The target is a bacterial KTSC domain-containing protein.

Target sequence: MKMLIAFGLLFSTPLYADEVDSSIYNCTHKDTSLVRQVMITHQYPGCHVTYIKADETGNKTSKVLWRAQKSTNYCDNKGFDFVEETLQKKYGWVCVDDKNK

Starting nanobody, numbered sequentially along the chain: QVQLVESGGGLVQPGGRLRLSCAASGFTHEPLGMQWYRQSPGTERELVAAINLLNGDTDYGDSVKGRFTISRDNAKTTVYLEMNSLKPEDTATYYCSAFDPMADYWGRGTQVTVSS

Modelled complex:
Amino acid sequence: MKMLIAFGLLFSTPLYADEVDSSIYNCTHKDTSLVRQVMITHQYPGCHVTYIKADETGNKTSKVLWRAQKSTNYCDNKGFDFVEETLQKKYGWVCVDDKNK
Amino acid sequence: QVQLVESGGGLVQPGGRLRLSCAASGFTHEPLGMQWYRQSPGTERELVAAINLLNGDTDYGDSVKGRFTISRDNAKTTVYLEMNSLKPEDTATYYCSAFDPMADYWGRGTQVTVSS
């Protein structure tokens, strides 16, 4: 299965990428200094939702939680539900949509 | 409170099979994912297999693809690692890991030794 590519921090995005659009939630919690991010990436015709966390040494890891090949709405719904229902309601994170990515 | 208990390790000949189990308990909510890592003395811990508990997707380290299978018990928070065609280089301590939004959790590990 071809993964939709969000290029890592180690290299430049190729010039031929088009219709890549990302939304990011930045999440903090009063009981830890650690941060979490949820990134919803539209890469026409598909999408993916990436969960990003930092450990205590500042190393970031990420995992794609959901993906779709022919829908962007799927990831919008899954990402929003994960932020609202899981991170905020179940675990008490406070998440802010970062419109200035 | 969160506890991960591995079982199923042991001594096996090359070409043999083993099945590891990891039973998870003490989570307030279901974990988001569970993984198997392994480590030999003097090496860094490496990812062996992972399962996304939200959608069932799996992923594997390159050295075990096609030989190892991660799976879960739908009735329990138990994850398995089916290991086939075992090689001496698979000798390591195998650790179960899980994560939720608050933390990463680790088991104590179970030893797998592949020796003729």

All structures and binding effects here are computed predictions rather than measurements.

## Variant 1: Ala103Gln

Against the target, the Ala103Gln form is predicted to perform worse than the parent sequence. Ala103, in the binder's CDR3, only grazes target Arg36, and glutamine does the same. The longer polar side chain finds no new partner, but the contacts do not otherwise explain the loss.

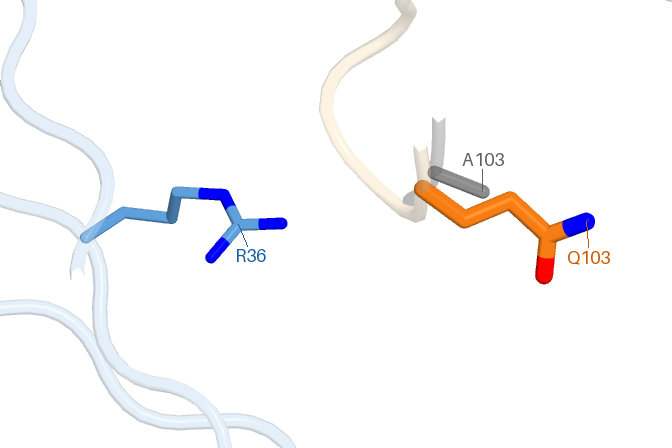
Ala103Gln beside target Arg36, with the old side chain gray, the new one orange and target residues blue. Throughout, dashed lines are the polar contacts of just the one model drawn; the text counts only contacts that most of the models share.

## Variant 2: Thr28Lys + Asn55Ser

Thr28Lys + Asn55Ser leaves the nanobody a stronger predicted binder. Neither threonine nor lysine at CDR1 position 28 makes steady contact with the target. In CDR2, Asn55 hydrogen-bonds to the backbone of target Leu65, whereas serine merely brushes Leu65 and Trp66. These contacts do not account for the gain, and neither mutation can be credited alone. Both enter the parent sequence.

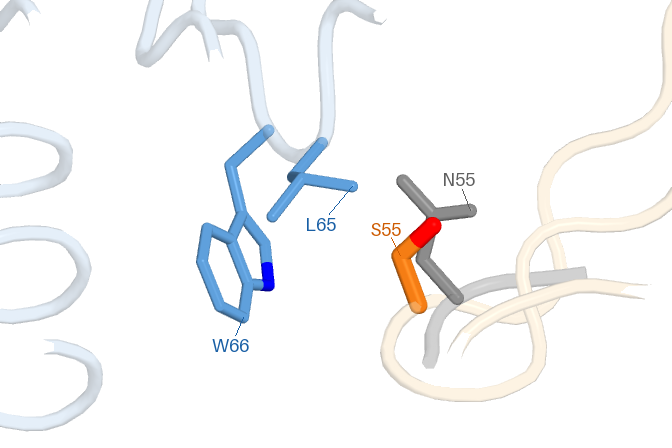
Asn55Ser with target Leu65 and Trp66.

## Variant 3: Lys28Ile + His29Phe

Lys28Ile + His29Phe, within CDR1, strongly disfavors predicted binding. Position 28 still has no steady partner. The binder's His29 lies against Lys90 and Tyr91 in a target helix and hydrogen-bonds to the Lys90 backbone. Phenylalanine keeps the packing, but its ring cannot form that bond. This may contribute to the loss, as may the lysine's removal.

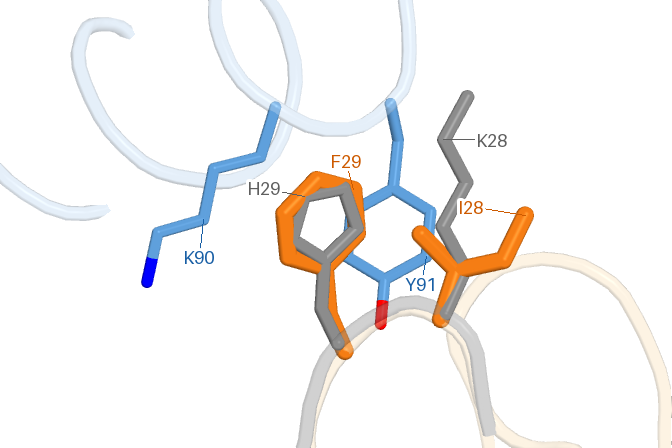
His29Phe and Lys28Ile with target Lys90 and Tyr91.

## Variant 4: His29Ala

Here His29Ala is examined. Predicted binding is diminished by it. Alanine still touches target Tyr91 and hydrogen-bonds to it through the binder's backbone, but the packing and hydrogen bond with Lys90 disappear. Since this mutation is made alone, it suggests that histidine's hold on Lys90 is useful in this parent sequence.

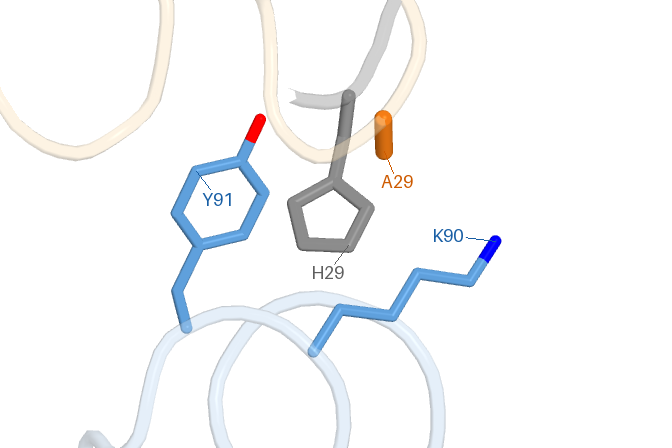
His29Ala with target Lys90 and Tyr91.

## Variant 5: His29Gln + Leu54Ile

It seems that His29Gln + Leu54Ile, when placed in the parent sequence, is unfavorable to modelled binding. Glutamine rests against target Lys90 and Tyr91, but a main-chain hydrogen bond to Tyr91 replaces histidine's bond to Lys90. In CDR2, Leu54 meets target Trp66 and Phe82, while isoleucine, branched nearer the backbone, meets Leu65 and Trp66 and misses Phe82. Either change could be responsible.

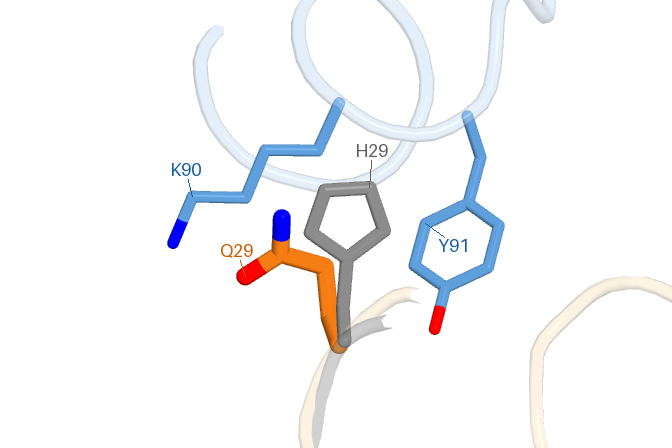
His29Gln with target Lys90 and Tyr91.

## Variant 6: Leu54Phe + Met102Gly

The variant Leu54Phe + Met102Gly gives a large loss of predicted affinity. In the parent sequence, Leu54 contacts target Trp66 and Phe82, and Met102 in CDR3 lies against target His29, Tyr91 and Trp93. The variant cannot be placed reliably on the target, so its contacts are unknown. Glycine removes a hydrophobic side chain and phenylalanine may crowd its site, but their effects cannot be separated.

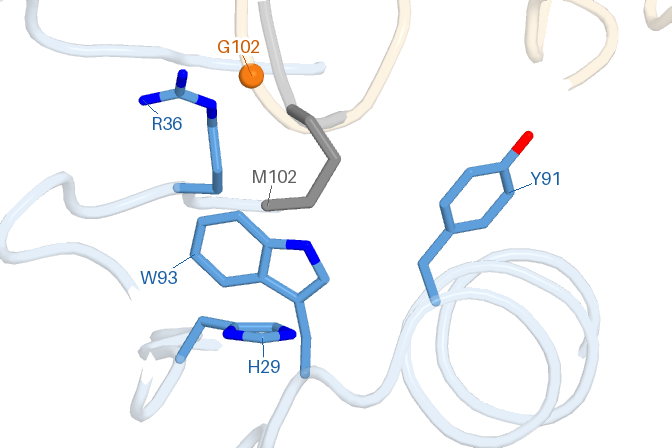
Met102Gly with target His29, Arg36, Tyr91 and Trp93.

## Variant 7: His29Ala + Asn52Ser

Against the target, the His29Ala + Asn52Ser form is predicted to outperform the parent sequence. Ala29 again gives up target Lys90 and keeps Tyr91. In CDR2, serine preserves asparagine's hydrogen bond to the target Leu65 backbone and also nestles against that residue. Binder Leu54 now reaches Leu65, and framework Gln35 and Tyr37 engage target Lys63, although CDR3 loses some contacts.

Because His29Ala alone was unfavorable, Asn52Ser appears to make the difference, perhaps by letting CDR2 sit closer to the target strand. Both mutations are carried forward.

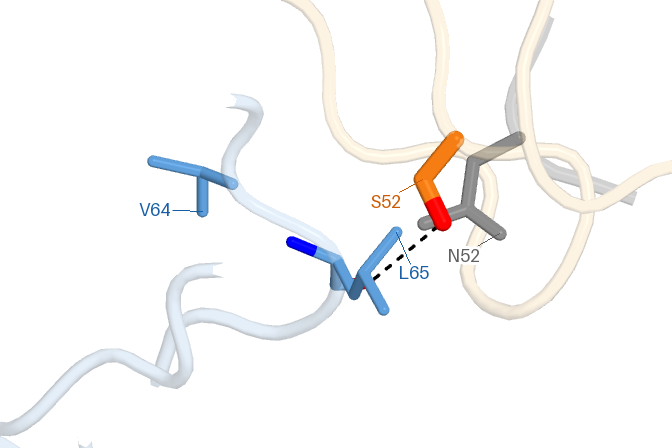
Asn52Ser with target Val64 and Leu65.

## Variant 8: Glu30Leu + Thr58Ile

Glu30Leu + Thr58Ile leaves the nanobody a weaker predicted binder. Glu30 in CDR1 and Thr58 in CDR2 hydrogen-bond through their backbones to target Tyr91 and Arg67, respectively. Neither hydrophobic replacement keeps steady contact. A side-chain change can evidently disturb a main-chain bond, probably by shifting the loop.

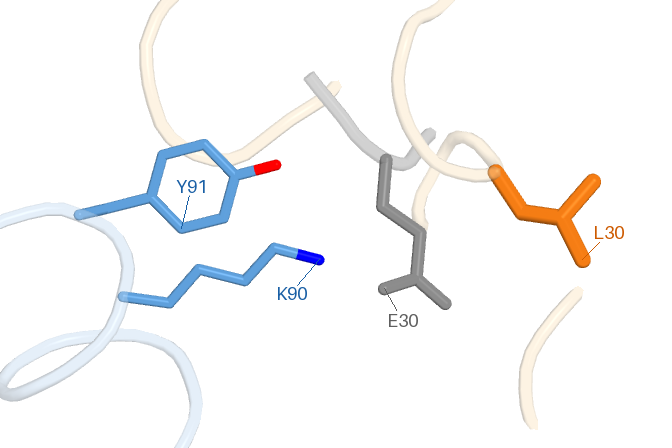
Glu30Leu with target Lys90 and Tyr91.

## Variant 9: Ser52Gly + Ser55Asp

Ser52Gly + Ser55Asp, within CDR2, strongly disfavors predicted binding. In the current parent sequence, both serines hydrogen-bond to the target Leu65 backbone. Glycine has no hydroxyl and only skims Lys63, while aspartate touches Leu65 without bonding to it. Binder Asp57 also releases target Arg67. The loop seems to lose its hold on the strand.

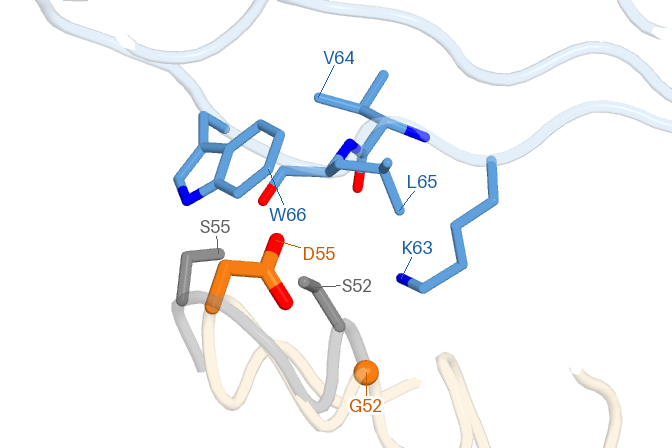
Ser52Gly and Ser55Asp with target Lys63, Val64, Leu65 and Trp66.

## Variant 10: Ser55Asp + Asp57Asn

Here Ser55Asp + Asp57Asn is examined. Predicted binding is essentially unaffected. Asp55 stays against target Trp66 and bonds to the backbone of Arg67 instead of Leu65. Position 57 leaves Arg67, with asparagine hydrogen-bonding to target Lys63 and the Val64 backbone. Aspartate at 55 is therefore tolerable here, which points toward Ser52Gly in the previous loss, although Asn57 may be compensating. The parent sequence is retained.

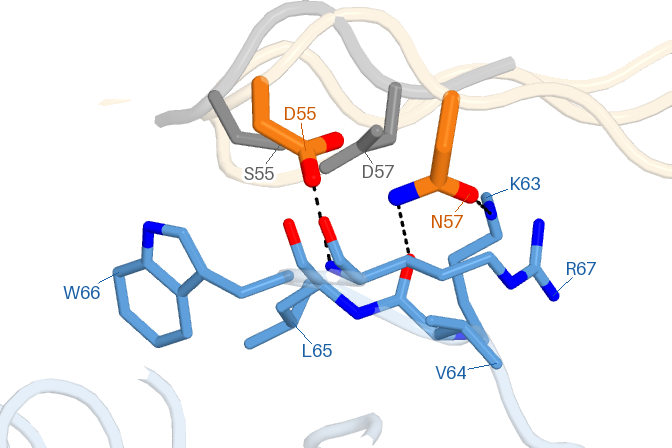
Ser55Asp and Asp57Asn with target Lys63, Val64, Leu65, Trp66 and Arg67.

## Variant 11: Glu30Asn + Phe99Asp

It seems that Glu30Asn + Phe99Asp is unfavorable to modelled binding. Asn30 loses the main-chain bond to target Tyr91. In CDR3, Phe99 lies against target Tyr51 and Lys63, whereas aspartate leaves Tyr51 and forms salt bridges with Lys53 and Lys63. Exposed charge pairs compete with water and may repay little of the lost packing, though position 30 could share the cost.

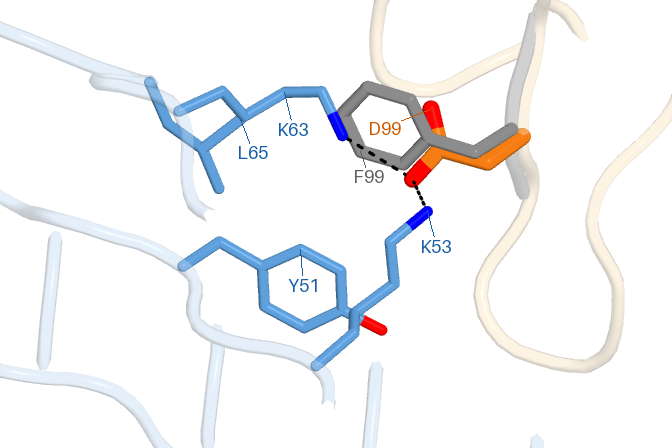
Phe99Asp with target Tyr51, Lys53, Lys63 and Leu65.

## Variant 12: Leu54Met + Pro101Ala

The variant Leu54Met + Pro101Ala matches the parent sequence in predicted affinity. Of Leu54's target partners, Leu65, Trp66 and Phe82, methionine keeps only Trp66. In CDR3, alanine loses proline's contact with target Leu87, retains Tyr91 and the main-chain bond to Trp93, and adds one to Tyr51. The new bond may offset the reduced packing. Neither mutation is kept.

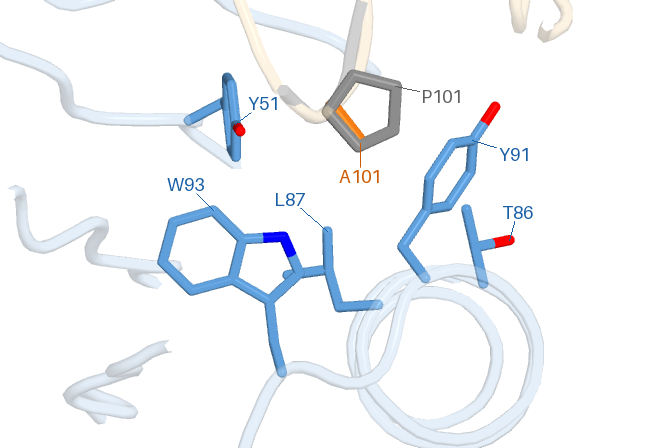
Pro101Ala with target Tyr51, Thr86, Leu87, Tyr91 and Trp93.

## Variant 13: Leu54Thr + Asp59Glu

Against the target, the Leu54Thr + Asp59Glu form is predicted to perform far worse than the parent sequence. Threonine loses target Phe82 and bonds to the Leu65 backbone, while binder Ser52 loses its own bond there. At CDR2 position 59, glutamate fails to maintain aspartate's salt bridge with target Arg67. The charge is conserved, so side-chain length may matter, but the mutations' contributions remain unresolved.

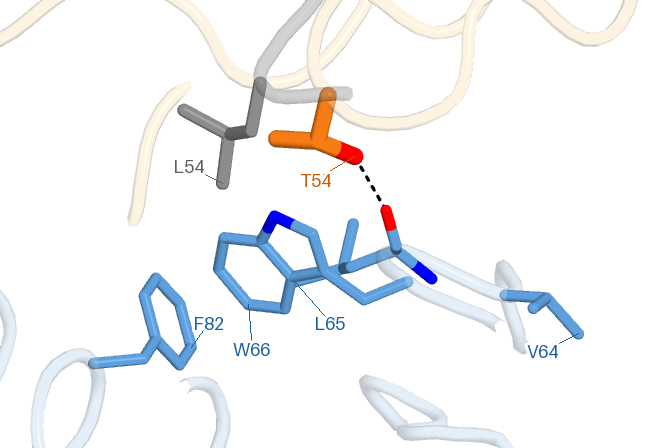
Leu54Thr with target Val64, Leu65, Trp66 and Phe82.

## Variant 14: Phe99Ile

Phe99Ile leaves the nanobody a weaker predicted binder. Isoleucine contacts target Tyr51 and Lys63, as phenylalanine does, but binder Gln35 and Tyr37 release Lys63, which pairs with Asp57 and Asp59 instead. Hydrophobicity alone appears insufficient: a flat ring probably fits the tyrosine and the lysine's aliphatic stem better.

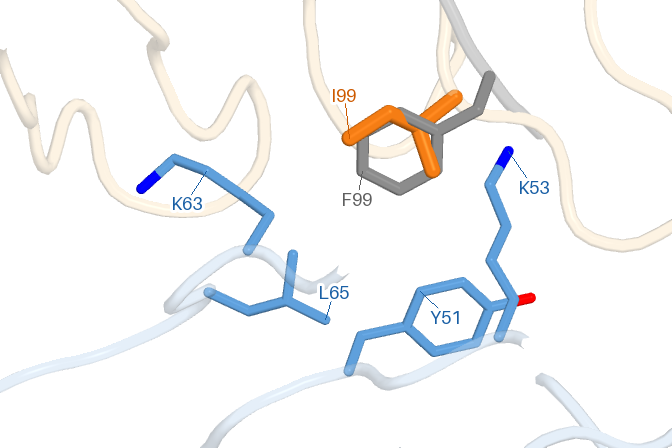
Phe99Ile with target Tyr51, Lys53, Lys63 and Leu65.

## Variant 15: Pro101Met

Pro101Met, within CDR3, disfavors predicted binding. Methionine keeps proline's contacts with target Leu87 and Tyr91 and also lies against Trp93, while its backbone bonds to Arg36 and Tyr51 rather than Trp93. However, neighboring Met102 loses its packing against target His29 and Tyr91. Since alanine was tolerated alongside Leu54Met, bulk that displaces this neighbor is a likelier cause than loss of proline's rigidity.

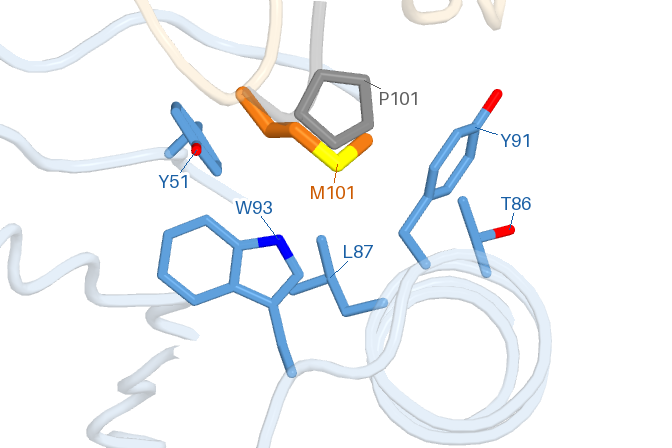
Pro101Met with target Tyr51, Thr86, Leu87, Tyr91 and Trp93.

## Variant 16: Met102Phe

Here Met102Phe is examined. Predicted binding is enhanced by it. Phenylalanine takes over methionine's contacts with target His29, Tyr91 and Trp93, and a rigid aromatic ring plausibly suits this cluster of rings better than a flexible chain. The backbones of binder residues 101 and 102 gain hydrogen bonds to target Arg36, and Phe99 reaches Lys53, although Pro101 loses its bond to Trp93. The mutation joins the parent sequence.

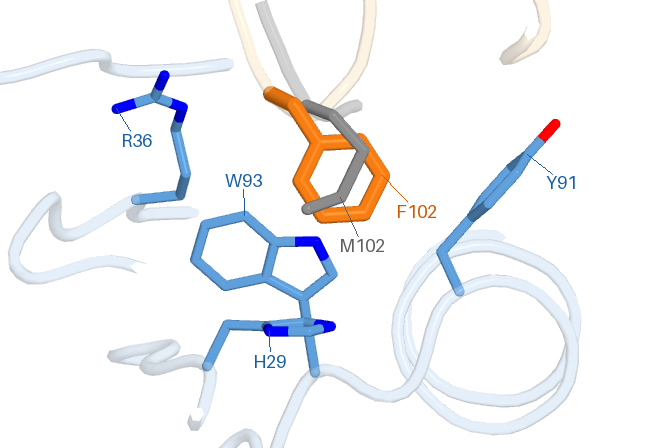
Met102Phe with target His29, Arg36, Tyr91 and Trp93.

## Variant 17: Ala29Ile

It seems that Ala29Ile is inconsequential for modelled binding. Both side chains rest against target Tyr91, and isoleucine finds no further partner. Binder Glu30 loses its main-chain bond to Tyr91, while Gln35 gains contact with target Lys63. The extra hydrophobic bulk brings no evident benefit, and alanine stays.

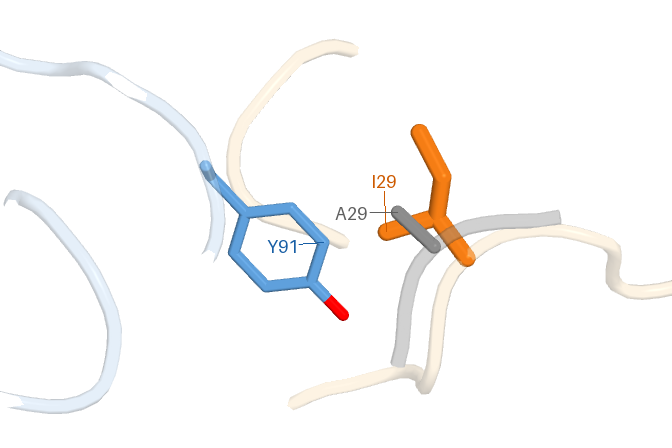
Ala29Ile with target Tyr91.

## Variant 18: Glu30Leu + Ser52Phe

The variant Glu30Leu + Ser52Phe gives a large loss of predicted affinity. Leu30 keeps the main-chain bond to target Tyr91 but no longer packs against it. Phe52 touches target Leu65 and Trp66 but cannot supply serine's hydrogen bond. The binder shifts on the target, and its Tyr37, Leu54 and Asp57 lose interactions. Crowding at position 52 is plausible, although Glu30Leu also appeared in an earlier unfavorable pair.

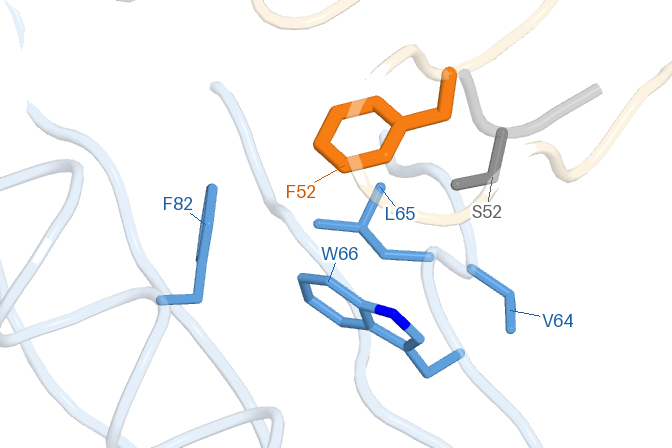
Ser52Phe with target Val64, Leu65, Trp66 and Phe82.

## Variant 19: Phe99Val

Against the target, the Phe99Val form is predicted to perform far worse than the parent sequence. Phenylalanine spans target Tyr51, Lys53 and Lys63, whereas valine reaches only Tyr51. Framework Tyr37 also loses its hydrogen bond to Lys63. Together with the isoleucine result, this suggests that the site needs both the reach and the shape of the ring.

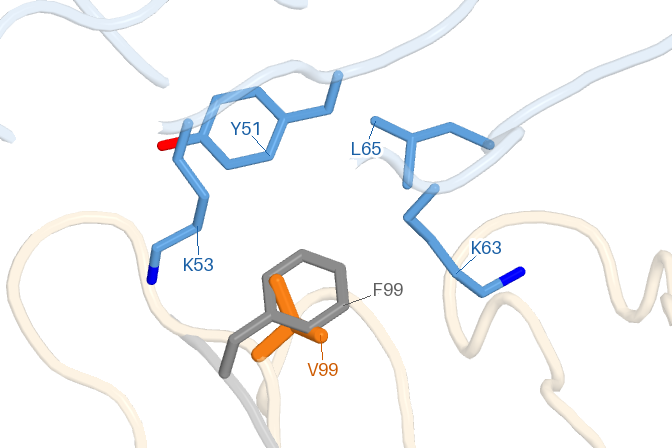
Phe99Val with target Tyr51, Lys53, Lys63 and Leu65.

## What the predictions favor

The best design is variant 16, which carries Thr28Lys + His29Ala + Asn52Ser + Asn55Ser + Met102Phe. It is predicted to bind far better than the starting nanobody, with a confidently modelled interface.

Final sequence: QVQLVESGGGLVQPGGRLRLSCAASGFKAEPLGMQWYRQSPGTERELVAAISLLSGDTDYGDSVKGRFTISRDNAKTTVYLEMNSLKPEDTATYYCSAFDPFADYWGRGTQVTVSS

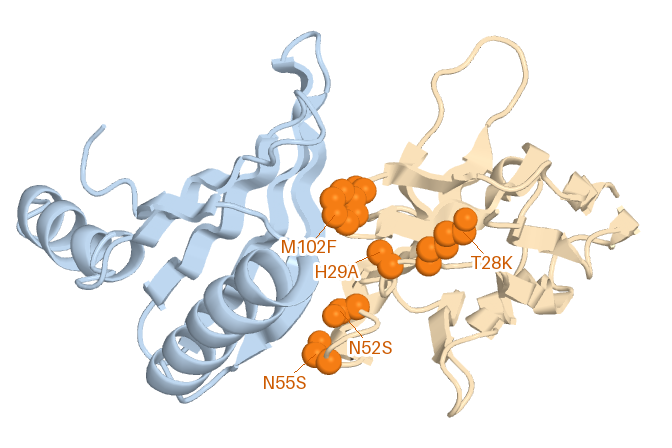
The final complex, with the target pale blue, the binder pale orange and side chains that differ from the start shown as orange spheres.

In CDR3, the predictions favor aromatic rings at binder position 99, across target Tyr51, Lys53 and Lys63, and at 102, among target His29, Tyr91 and Trp93. Between them, position 101 suits a compact residue such as proline. Binder Asp104 pairs with target Lys53 and Leu32 lies against Tyr51 and Phe82, though neither was varied. In CDR1, Ala29 and Glu30 meet target Tyr91, and alanine suffices when accompanied by Ser52.

In CDR2, the predictions favor small hydrogen-bonding side chains along the target strand, especially serine at 52, which joins Ser55 in bonding to the Leu65 backbone. Binder Leu54 covers target Trp66 and Phe82, while Asp57, Thr58 and Asp59 hold Arg67.

The clearest changes to avoid are aliphatic replacements for Phe99, methionine at 101 and glutamine at 103. Paired mutations also caution against glycine or a large ring at 52, glycine at 102, and replacing Glu30 or Asp59. Throughout, a new salt bridge or added hydrophobic bulk is no guarantee of better predicted binding, particularly when neighboring residues lose their contacts.